Designing a nanobody against a DUF2470 domain-containing protein

The target is a DUF2470 domain-containing protein from Candidatus Kaiserbacteria bacterium: MEKAVLYKVKPGQWNTWKEWCTEINTTLREEAILTLEEEQVLHELALGFSLGDDQYVIGFMQGECLPANTAHEINQKHRNMREQCLEKIDYAETLYNIQR

The starting nanobody, numbered sequentially like the target: QVQLVETGGGLVQPGGSLRLSCAASGFDFDESMMGWARQVPGKGLEWVSYIFSSGRIYYQDSVKGRFTISRDNAKSTVYLQMNSLKPEDTAVYYCATYGYDDTTRTPFLSWGQGTQVTVSS

Computed backbone of the complex, before any changes:
Amino acid sequence: MEKAVLYKVKPGQWNTWKEWCTEINTTLREEAILTLEEEQVLHELALGFSLGDDQYVIGFMQGECLPANTAHEINQKHRNMREQCLEKIDYAETLYNIQR
Amino acid sequence: QVQLVETGGGLVQPGGSLRLSCAASGFDFDESMMGWARQVPGKGLEWVSYIFSSGRIYYQDSVKGRFTISRDNAKSTVYLQMNSLKPEDTAVYYCATYGYDDTTRTPFLSWGQGTQVTVSS
């Protein structure tokens, strides 16, 4: 299955969110991959874009997408960073999905 | 073309100091994260320190209080001051940048060639 969520970035939090994403993609990357294996997530990414003066994030996951284990510090920090930086807007509906 | 050139490595006795420099070109240095990672013999690559454009800094626990990262945006250069060096600090030290390519709208991670640091009696 796949899940996609639309977020709006809270005022003044864009750089804070990007720095967190940088750490996920660099210094925390191996730890993040281990959590994806535990959650049976095959692919996770976050995409950002701007509309006017506002920034938005699309969070995407594909796989079984089991619930995150909240005992792991990386999962706790990820939740805290989402709450600090992002406002959840809506879930996306899958219209079609084709993979090679 | 992203280029990262490390200098300042060498042989030093335990307790000594070295200052690493990394001259950068070919990308927006002022907006990029800059950092240092090291390849310890027989081990994988590990992050030592990094500094964001915001000024936020990270240090690996084993180097806190001994190493200081800094950046000079006017010279497009990042530094690592290494004090109280120990034999376990012996490694090839790599400068790294995590930047954003405006054309592809994607992040990139690039590495320098590395400079050897040897701490030995």
């Amino acid at each position: 299955m796949e899940k996609a969520v639309l977020y709006k970035v809270k005022p003044g939090q864009w750089n804070t969110w990007k720095e967190w994403c940088t750490e996920i993609n660099t210094t925390l990357r191996e730890e993040a991959i281990l959590t994806l294996e535990e959650e049976q997530v095959l692919h996770e990414l976050a995409l950002g874009f701007s509309l006017g003066d506002d920034q938005y994030v699309i969070g995407f996951m594909q796989g079984e997408c089991l619930p995150a284990n909240t005992a792991h510090e990386i999962n706790q920090k990820h939740r805290n960073m989402r709450e600090q930086c992002l406002e959840k807007i809506d879930y996306a509906e899958t219209l079609y999905n084709i993979q090679r | 073309q992203v280029q990262l050139v490390e200098t300042g490595g060498g042989l030093v006795q335990p307790g000594g100091s070295l200052r690493l420099s990394c001259a950068a070109s070919g990308f927006d240095f002022d907006e990029s994260m800059m950092g240092w990672a090291r390849q310890v013999p027989g081990k994988g690559l590990e992050w030592v320190s990094y500094i964001f454009s915001s000024g936020r800094i990270y240090y690996q626990d084993s180097v806190k209080g001994r190493f200081t990262i800094s950046r000079d945006n006017a010279k497009s250069t990042v530094y690592l001051q290494m004090n109280s060096l120990k034999p376990e600090d012996t490694a090839v030290y790599y400068c790294a940048t995590y930047g954003y390519d405006d054309t592809t709208r994607t992040p990139f991670l690039s590495w320098g060639q590395g400079t050897q640091v040897t701490v030995s009696s």

All structures and changes in binding described here are computed predictions, not measurements.

1. The first trial makes two replacements in the binder's CDR3, Y98H and P107L, and the calculation strongly disfavors the pair. In the starting design, Y98 lies against target T22, N25 and T26 and hydrogen bonds to N25, while P107 only grazes N25. The variant has no reliable placement on the target. A smaller ring or the loss of proline's rigidity could be responsible, and the starting design remains the incumbent.

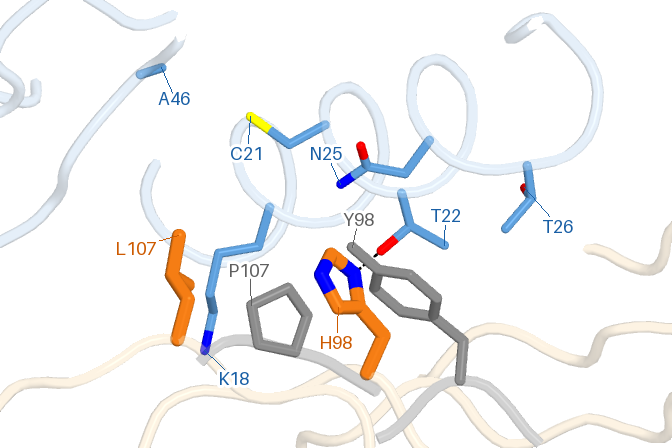
Y98H and P107L near target T22, N25 and T26, with old side chains in gray, new ones in orange and target residues in blue. These views use one predicted model apiece and draw its polar contacts as dashes; some don't hold up in repeat predictions, and the text doesn't count them.

2. With M33F in CDR1 and T106S in CDR3, the modelled interaction gets stronger. Binder M33 touches target T22, whereas F33 reaches both T22 and T27, plausibly because a broad ring covers threonine methyl groups well. Position 106 makes no lasting contact before or after. The contacts point toward F33, though neither replacement is tested alone. Both enter the incumbent.

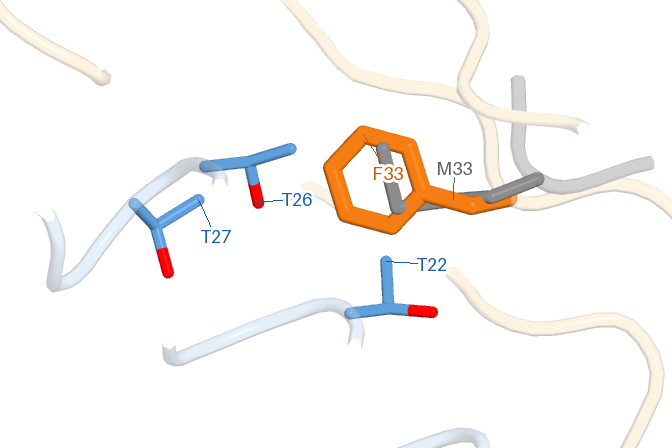
M33F beside target T22, T26 and T27.

3. Y98H is now paired with another CDR3 replacement, D102T, and the variant is predicted to bind far more weakly. The model cannot dock it with confidence, so there is no telling whether histidine could take over the tyrosine's contacts with target T22, N25 and T26. Binder D102 has no steady partner to lose. Y98H is common to both setbacks so far, which makes it a suspect in this background. The incumbent stays.

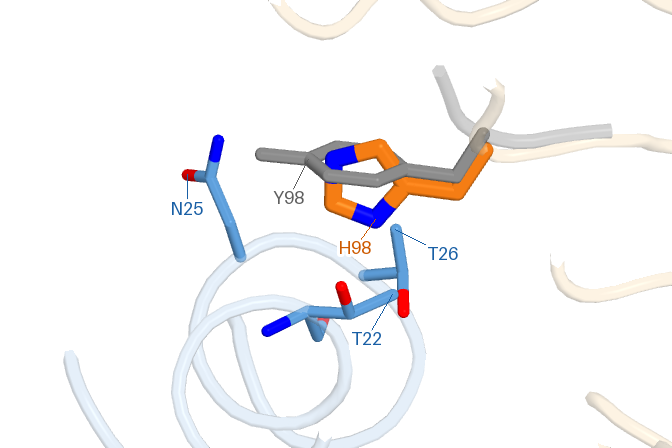
Y98H near target T22, N25 and T26, with the variant laid onto the earlier design's pose.

4. On its own, Y98T is expected to give a weaker binder. Threonine only brushes target T22 and T26, and the hydrogen bond to N25 is gone. It has a hydroxyl, as tyrosine does, but is probably too short to deliver it to the same place. The incumbent keeps Y98.

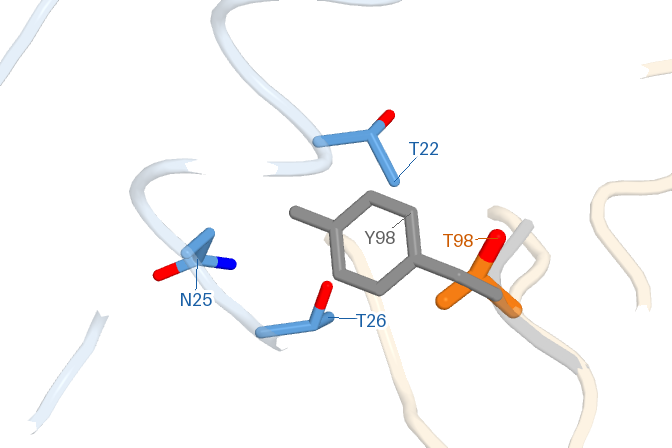
Y98T facing target T22, N25 and T26.

5. Next comes Y50E in CDR2, which makes the modelled interaction much weaker. Binder Y50 rests against target E23 and T27 and hydrogen bonds to both, while the glutamate variant finds no convincing binding position. A likely problem is the negative charge it would place beside target E23. The replacement is dropped.

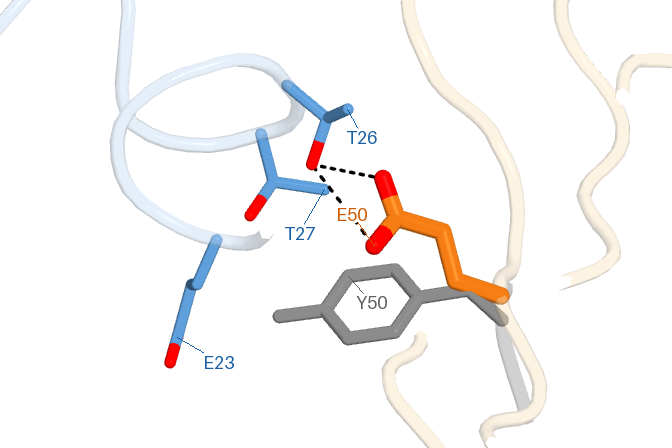
Y50E near target E23, T26 and T27.

6. Combining R56G in CDR2 with P107F in CDR3 is heavily disfavored by the calculation. Binder R56 forms salt bridges with target E19 and E23, although it also sits near the like charge of target K77. Glycine can offer those glutamates no countercharge, and the model no longer settles on a complex. A bulky ring in place of P107 may contribute too. The incumbent is unchanged.

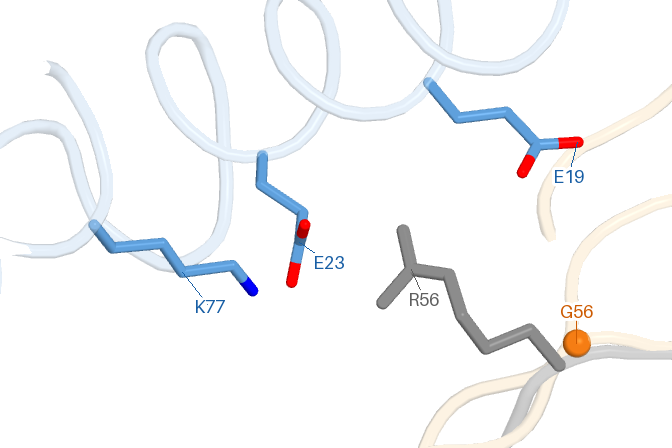
R56G with target E19, E23 and K77.

7. F33L and Y50T together yield a design expected to be a far weaker binder. They remove the binder rings that cover target T22, E23 and T27, and no dependable arrangement of the two proteins emerges. Shrinking both side chains may leave too little surface to hold this patch, but their separate effects are unknown. Neither is kept.

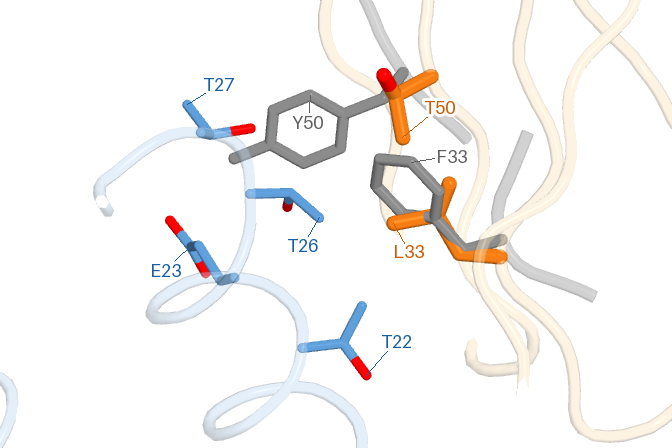
F33L and Y50T near target T22, E23, T26 and T27.

8. Y50G removes the side chain altogether, and the design is predicted to bind more tightly. Position 50 gives up its contacts with target E23 and T27, hydrogen bonds included, but its binder neighbors gain. F33 now reaches target T26, framework W47 hydrogen bonds to the T26 backbone, and Y58 in CDR2 settles against T27. The tyrosine may have been keeping them from this target loop. If so, glycine clears the space in a way that charged glutamate would not, while the threonine result is clouded by F33L. G50 joins the incumbent.

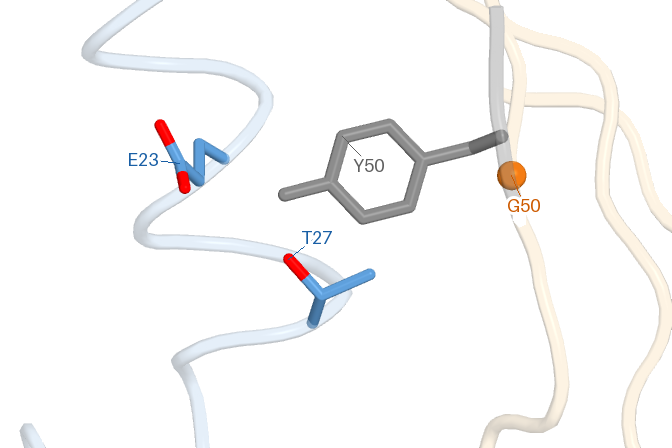
Y50G beside target E23 and T27.

9. S53Q in CDR2, together with Y98H, leaves predicted binding about the same. Unlike S53, the binder's Q53 engages the target, touching and hydrogen bonding to T22 and using its backbone to bond to E19. Binder S54 adds a backbone hydrogen bond to E19 as well. H98 retains the tyrosine's contacts and also bonds to T22. However, Y100 in CDR3 loses its hydrogen bonds to target T22 and the K18 backbone, so gains and losses may cancel. The incumbent stands.

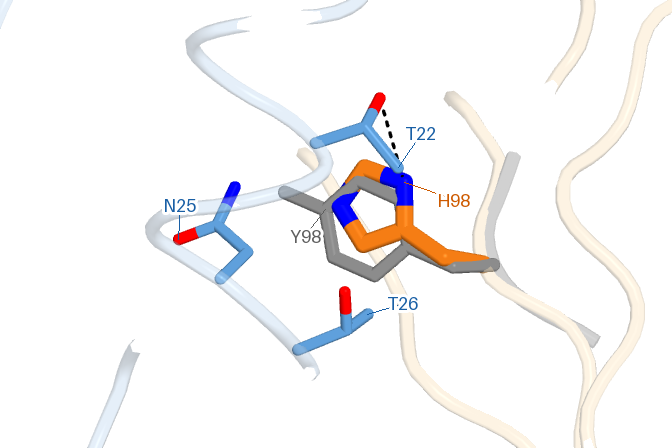
Y98H against target T22, N25 and T26.

10. The single replacement Y98V weakens the modelled interaction. Like threonine before it, valine makes only glancing contact with target T22 and T26 and has no hydrogen bond to N25. Binder Y100 also loses its hold on target K18 and its hydrogen bond to T22. A ring at 98 seems both to reach the target and to support the nearby part of CDR3. Valine is not adopted.

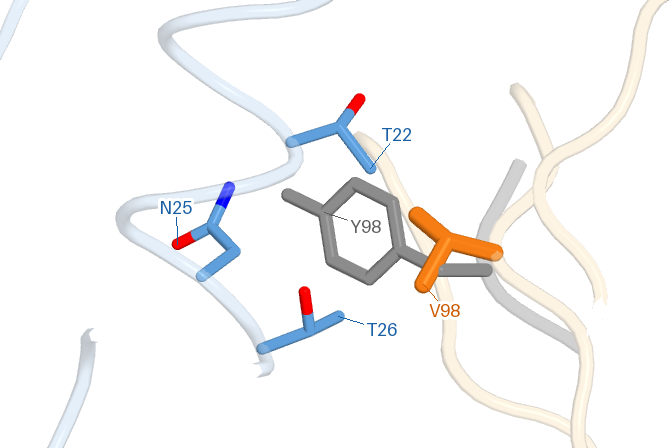
Y98V facing target T22, N25 and T26.

11. Y98H and D102T return, this time with G50 in place, and the calculation favors them. H98 preserves the contacts with target T22, N25 and T26, including the hydrogen bond to N25, while T102 has no steady contact. Binder Y100 gains a hydrogen bond to the T22 backbone, and binder R56 is no longer close to target K77. Only Y50G separates this variant from that of trial 3, so the pair's effect depends on its background, perhaps on how the binder seats against the target loop. The credit cannot be divided between the two, and both pass into the incumbent.

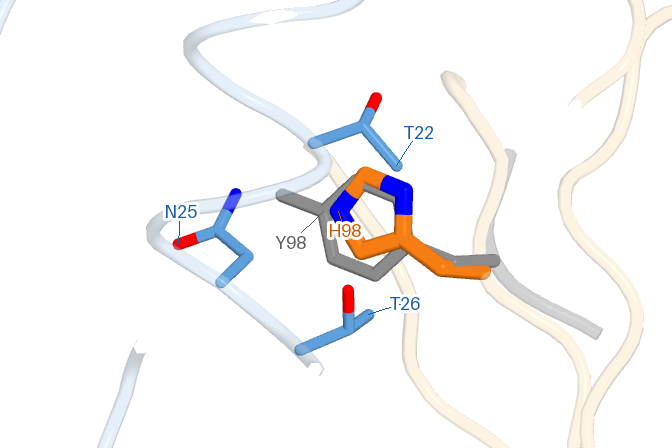
Y98H against target T22, N25 and T26.

12. With S54N in CDR2, the design is predicted to bind more weakly. Binder S54 hydrogen bonds to target E19, whereas asparagine merely leans on it. Binder S53 picks up a hydrogen bond to E19, but F52 loses contact with that glutamate, and R56 loses its salt bridge to it and again lies near target K77. The larger side chain appears to disturb the whole CDR2 arrangement around E19. The incumbent retains serine.

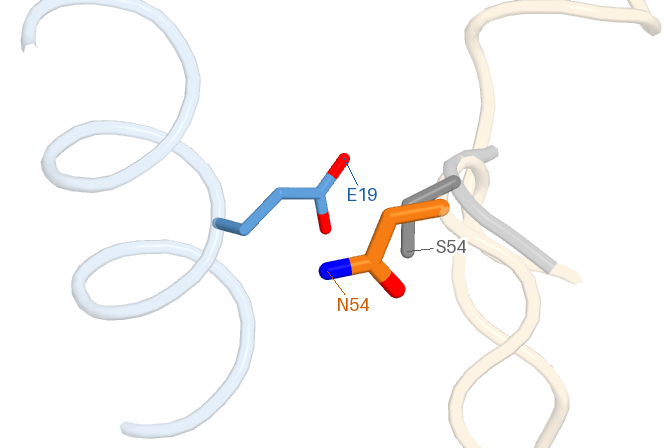
S54N next to target E19.

13. R56N and H98R together make the modelled interaction far weaker. Neutral asparagine cannot replace the salt bridges to target E19 and E23, and a long, charged arginine may fit poorly where histidine meets target T22, N25 and T26. These remain inferences, since the variant's position on the target is uncertain. Both replacements are discarded.

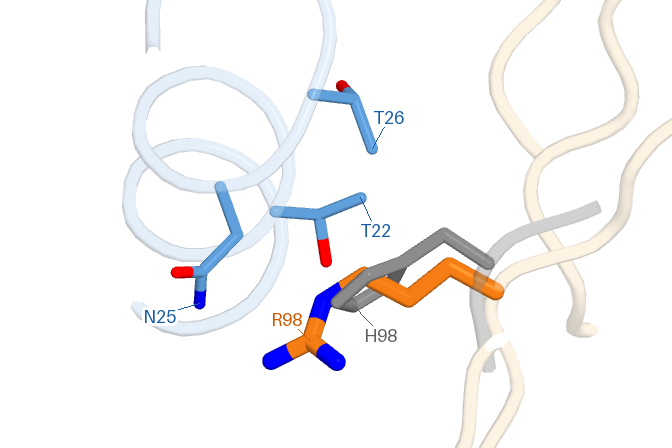
H98R near target T22, N25 and T26.

14. Two CDR2 replacements, F52T and R56K, are strongly disfavored by the calculation. In the incumbent, F52 lies across target E19, T22 and E23, with R56 pairing with both glutamates. The variant shifts to a different pose, in which T52 and K56 only skim target E64. Keeping a positive charge at 56 is not enough in this combination, though lysine is never tested with the ring intact. The incumbent holds.

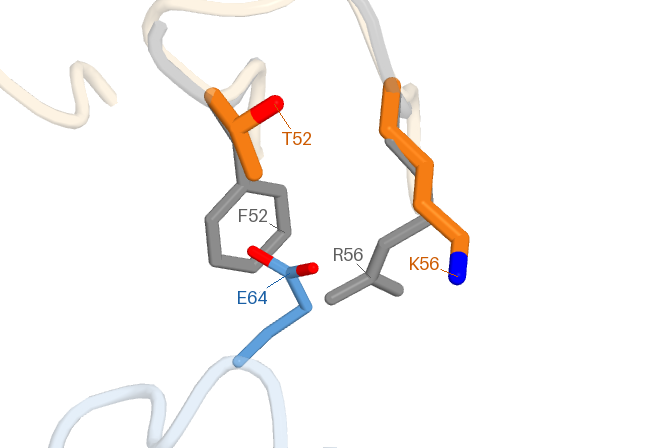
F52T and R56K near target E64, with the old binder laid onto the new pose.

15. Pairing F52L with the reversion H98Y is expected to produce a much weaker binder. Yet L52 still touches target E19, T22 and E23, Y98 makes the same contacts as histidine, and binder S54 even gains a backbone hydrogen bond to E19. The contacts do not explain this result. Leucine may cover the helix less fully than a flat ring, but its effect is not isolated. F52 and H98 stay in the incumbent.

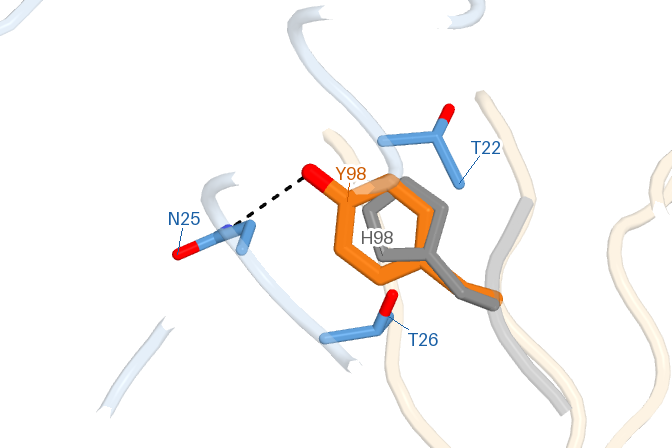
H98Y against target T22, N25 and T26.

16. For R56V with H98T, predicted binding is far weaker. The model finds no trustworthy complex. Valine removes the charge that pairs with target E19 and E23, and threonine, already disfavored on its own in trial 4, probably falls short of target N25 again. Neither replacement is carried forward.

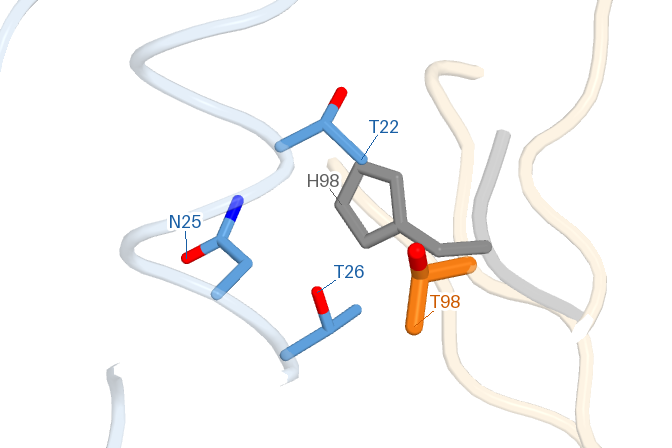
H98T near target T22, N25 and T26, with the variant laid onto the earlier design's pose.

17. The combination of F33Y and F52E greatly weakens the modelled interaction, and no clear binding mode remains. Binder F33 sits against target T22, T26 and T27, where an added hydroxyl might not fit. Glutamate at 52 would put a negative charge against target E19 and E23, the more obvious chemical conflict, though either change could matter. The incumbent is retained.

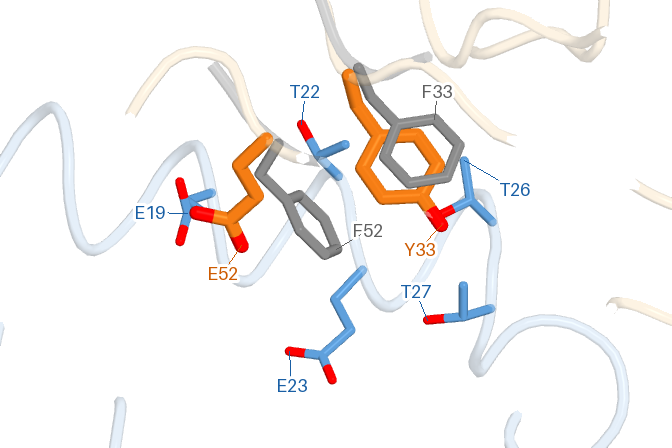
F52E and F33Y near target E19, T22, E23, T26 and T27, with the variant laid onto the earlier design's pose.

The best design overall comes from trial 11 and carries M33F, Y50G, Y98H, D102T and T106S. Its interface is modelled with confidence, and it is predicted to bind far more tightly than the starting nanobody.

Its sequence is: QVQLVETGGGLVQPGGSLRLSCAASGFDFDESFMGWARQVPGKGLEWVSGIFSSGRIYYQDSVKGRFTISRDNAKSTVYLQMNSLKPEDTAVYYCATHGYDTTTRSPFLSWGQGTQVTVSS

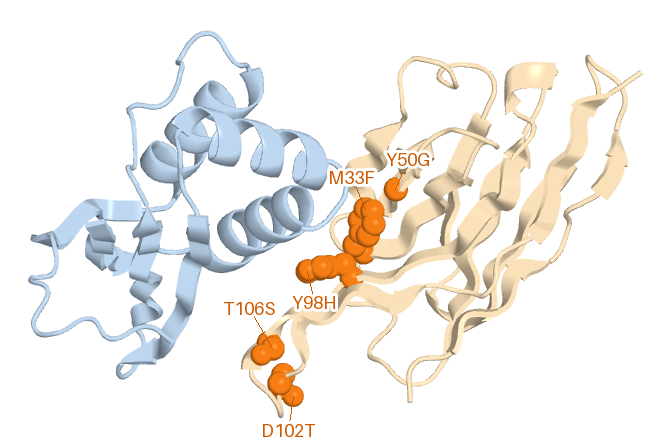
The final complex, with the target in pale blue, the binder in pale orange and side chains that differ from the start as orange spheres.

On this target, the predictions favor covering the helical stretch from K18 to N25 and the adjoining loop residues T26 and T27 with aromatic side chains. Binder F33, W47 and Y58 meet the loop, apparently helped by the room glycine leaves at 50. F52 lies across the helix, and Y100 hydrogen bonds to target K18 and T22. Position 98 suits a ring that can hydrogen bond to target N25, with histidine favored alongside G50 and T102.

For target E19 and E23, the predictions favor arginine at binder position 56 and a small hydrogen bond donor, serine, at 54. Every variant that changes F52 or R56 is strongly disfavored, although each also carries a second replacement. The calculations argue against acidic side chains facing these glutamates, asparagine at 54, and short, branched side chains at 98.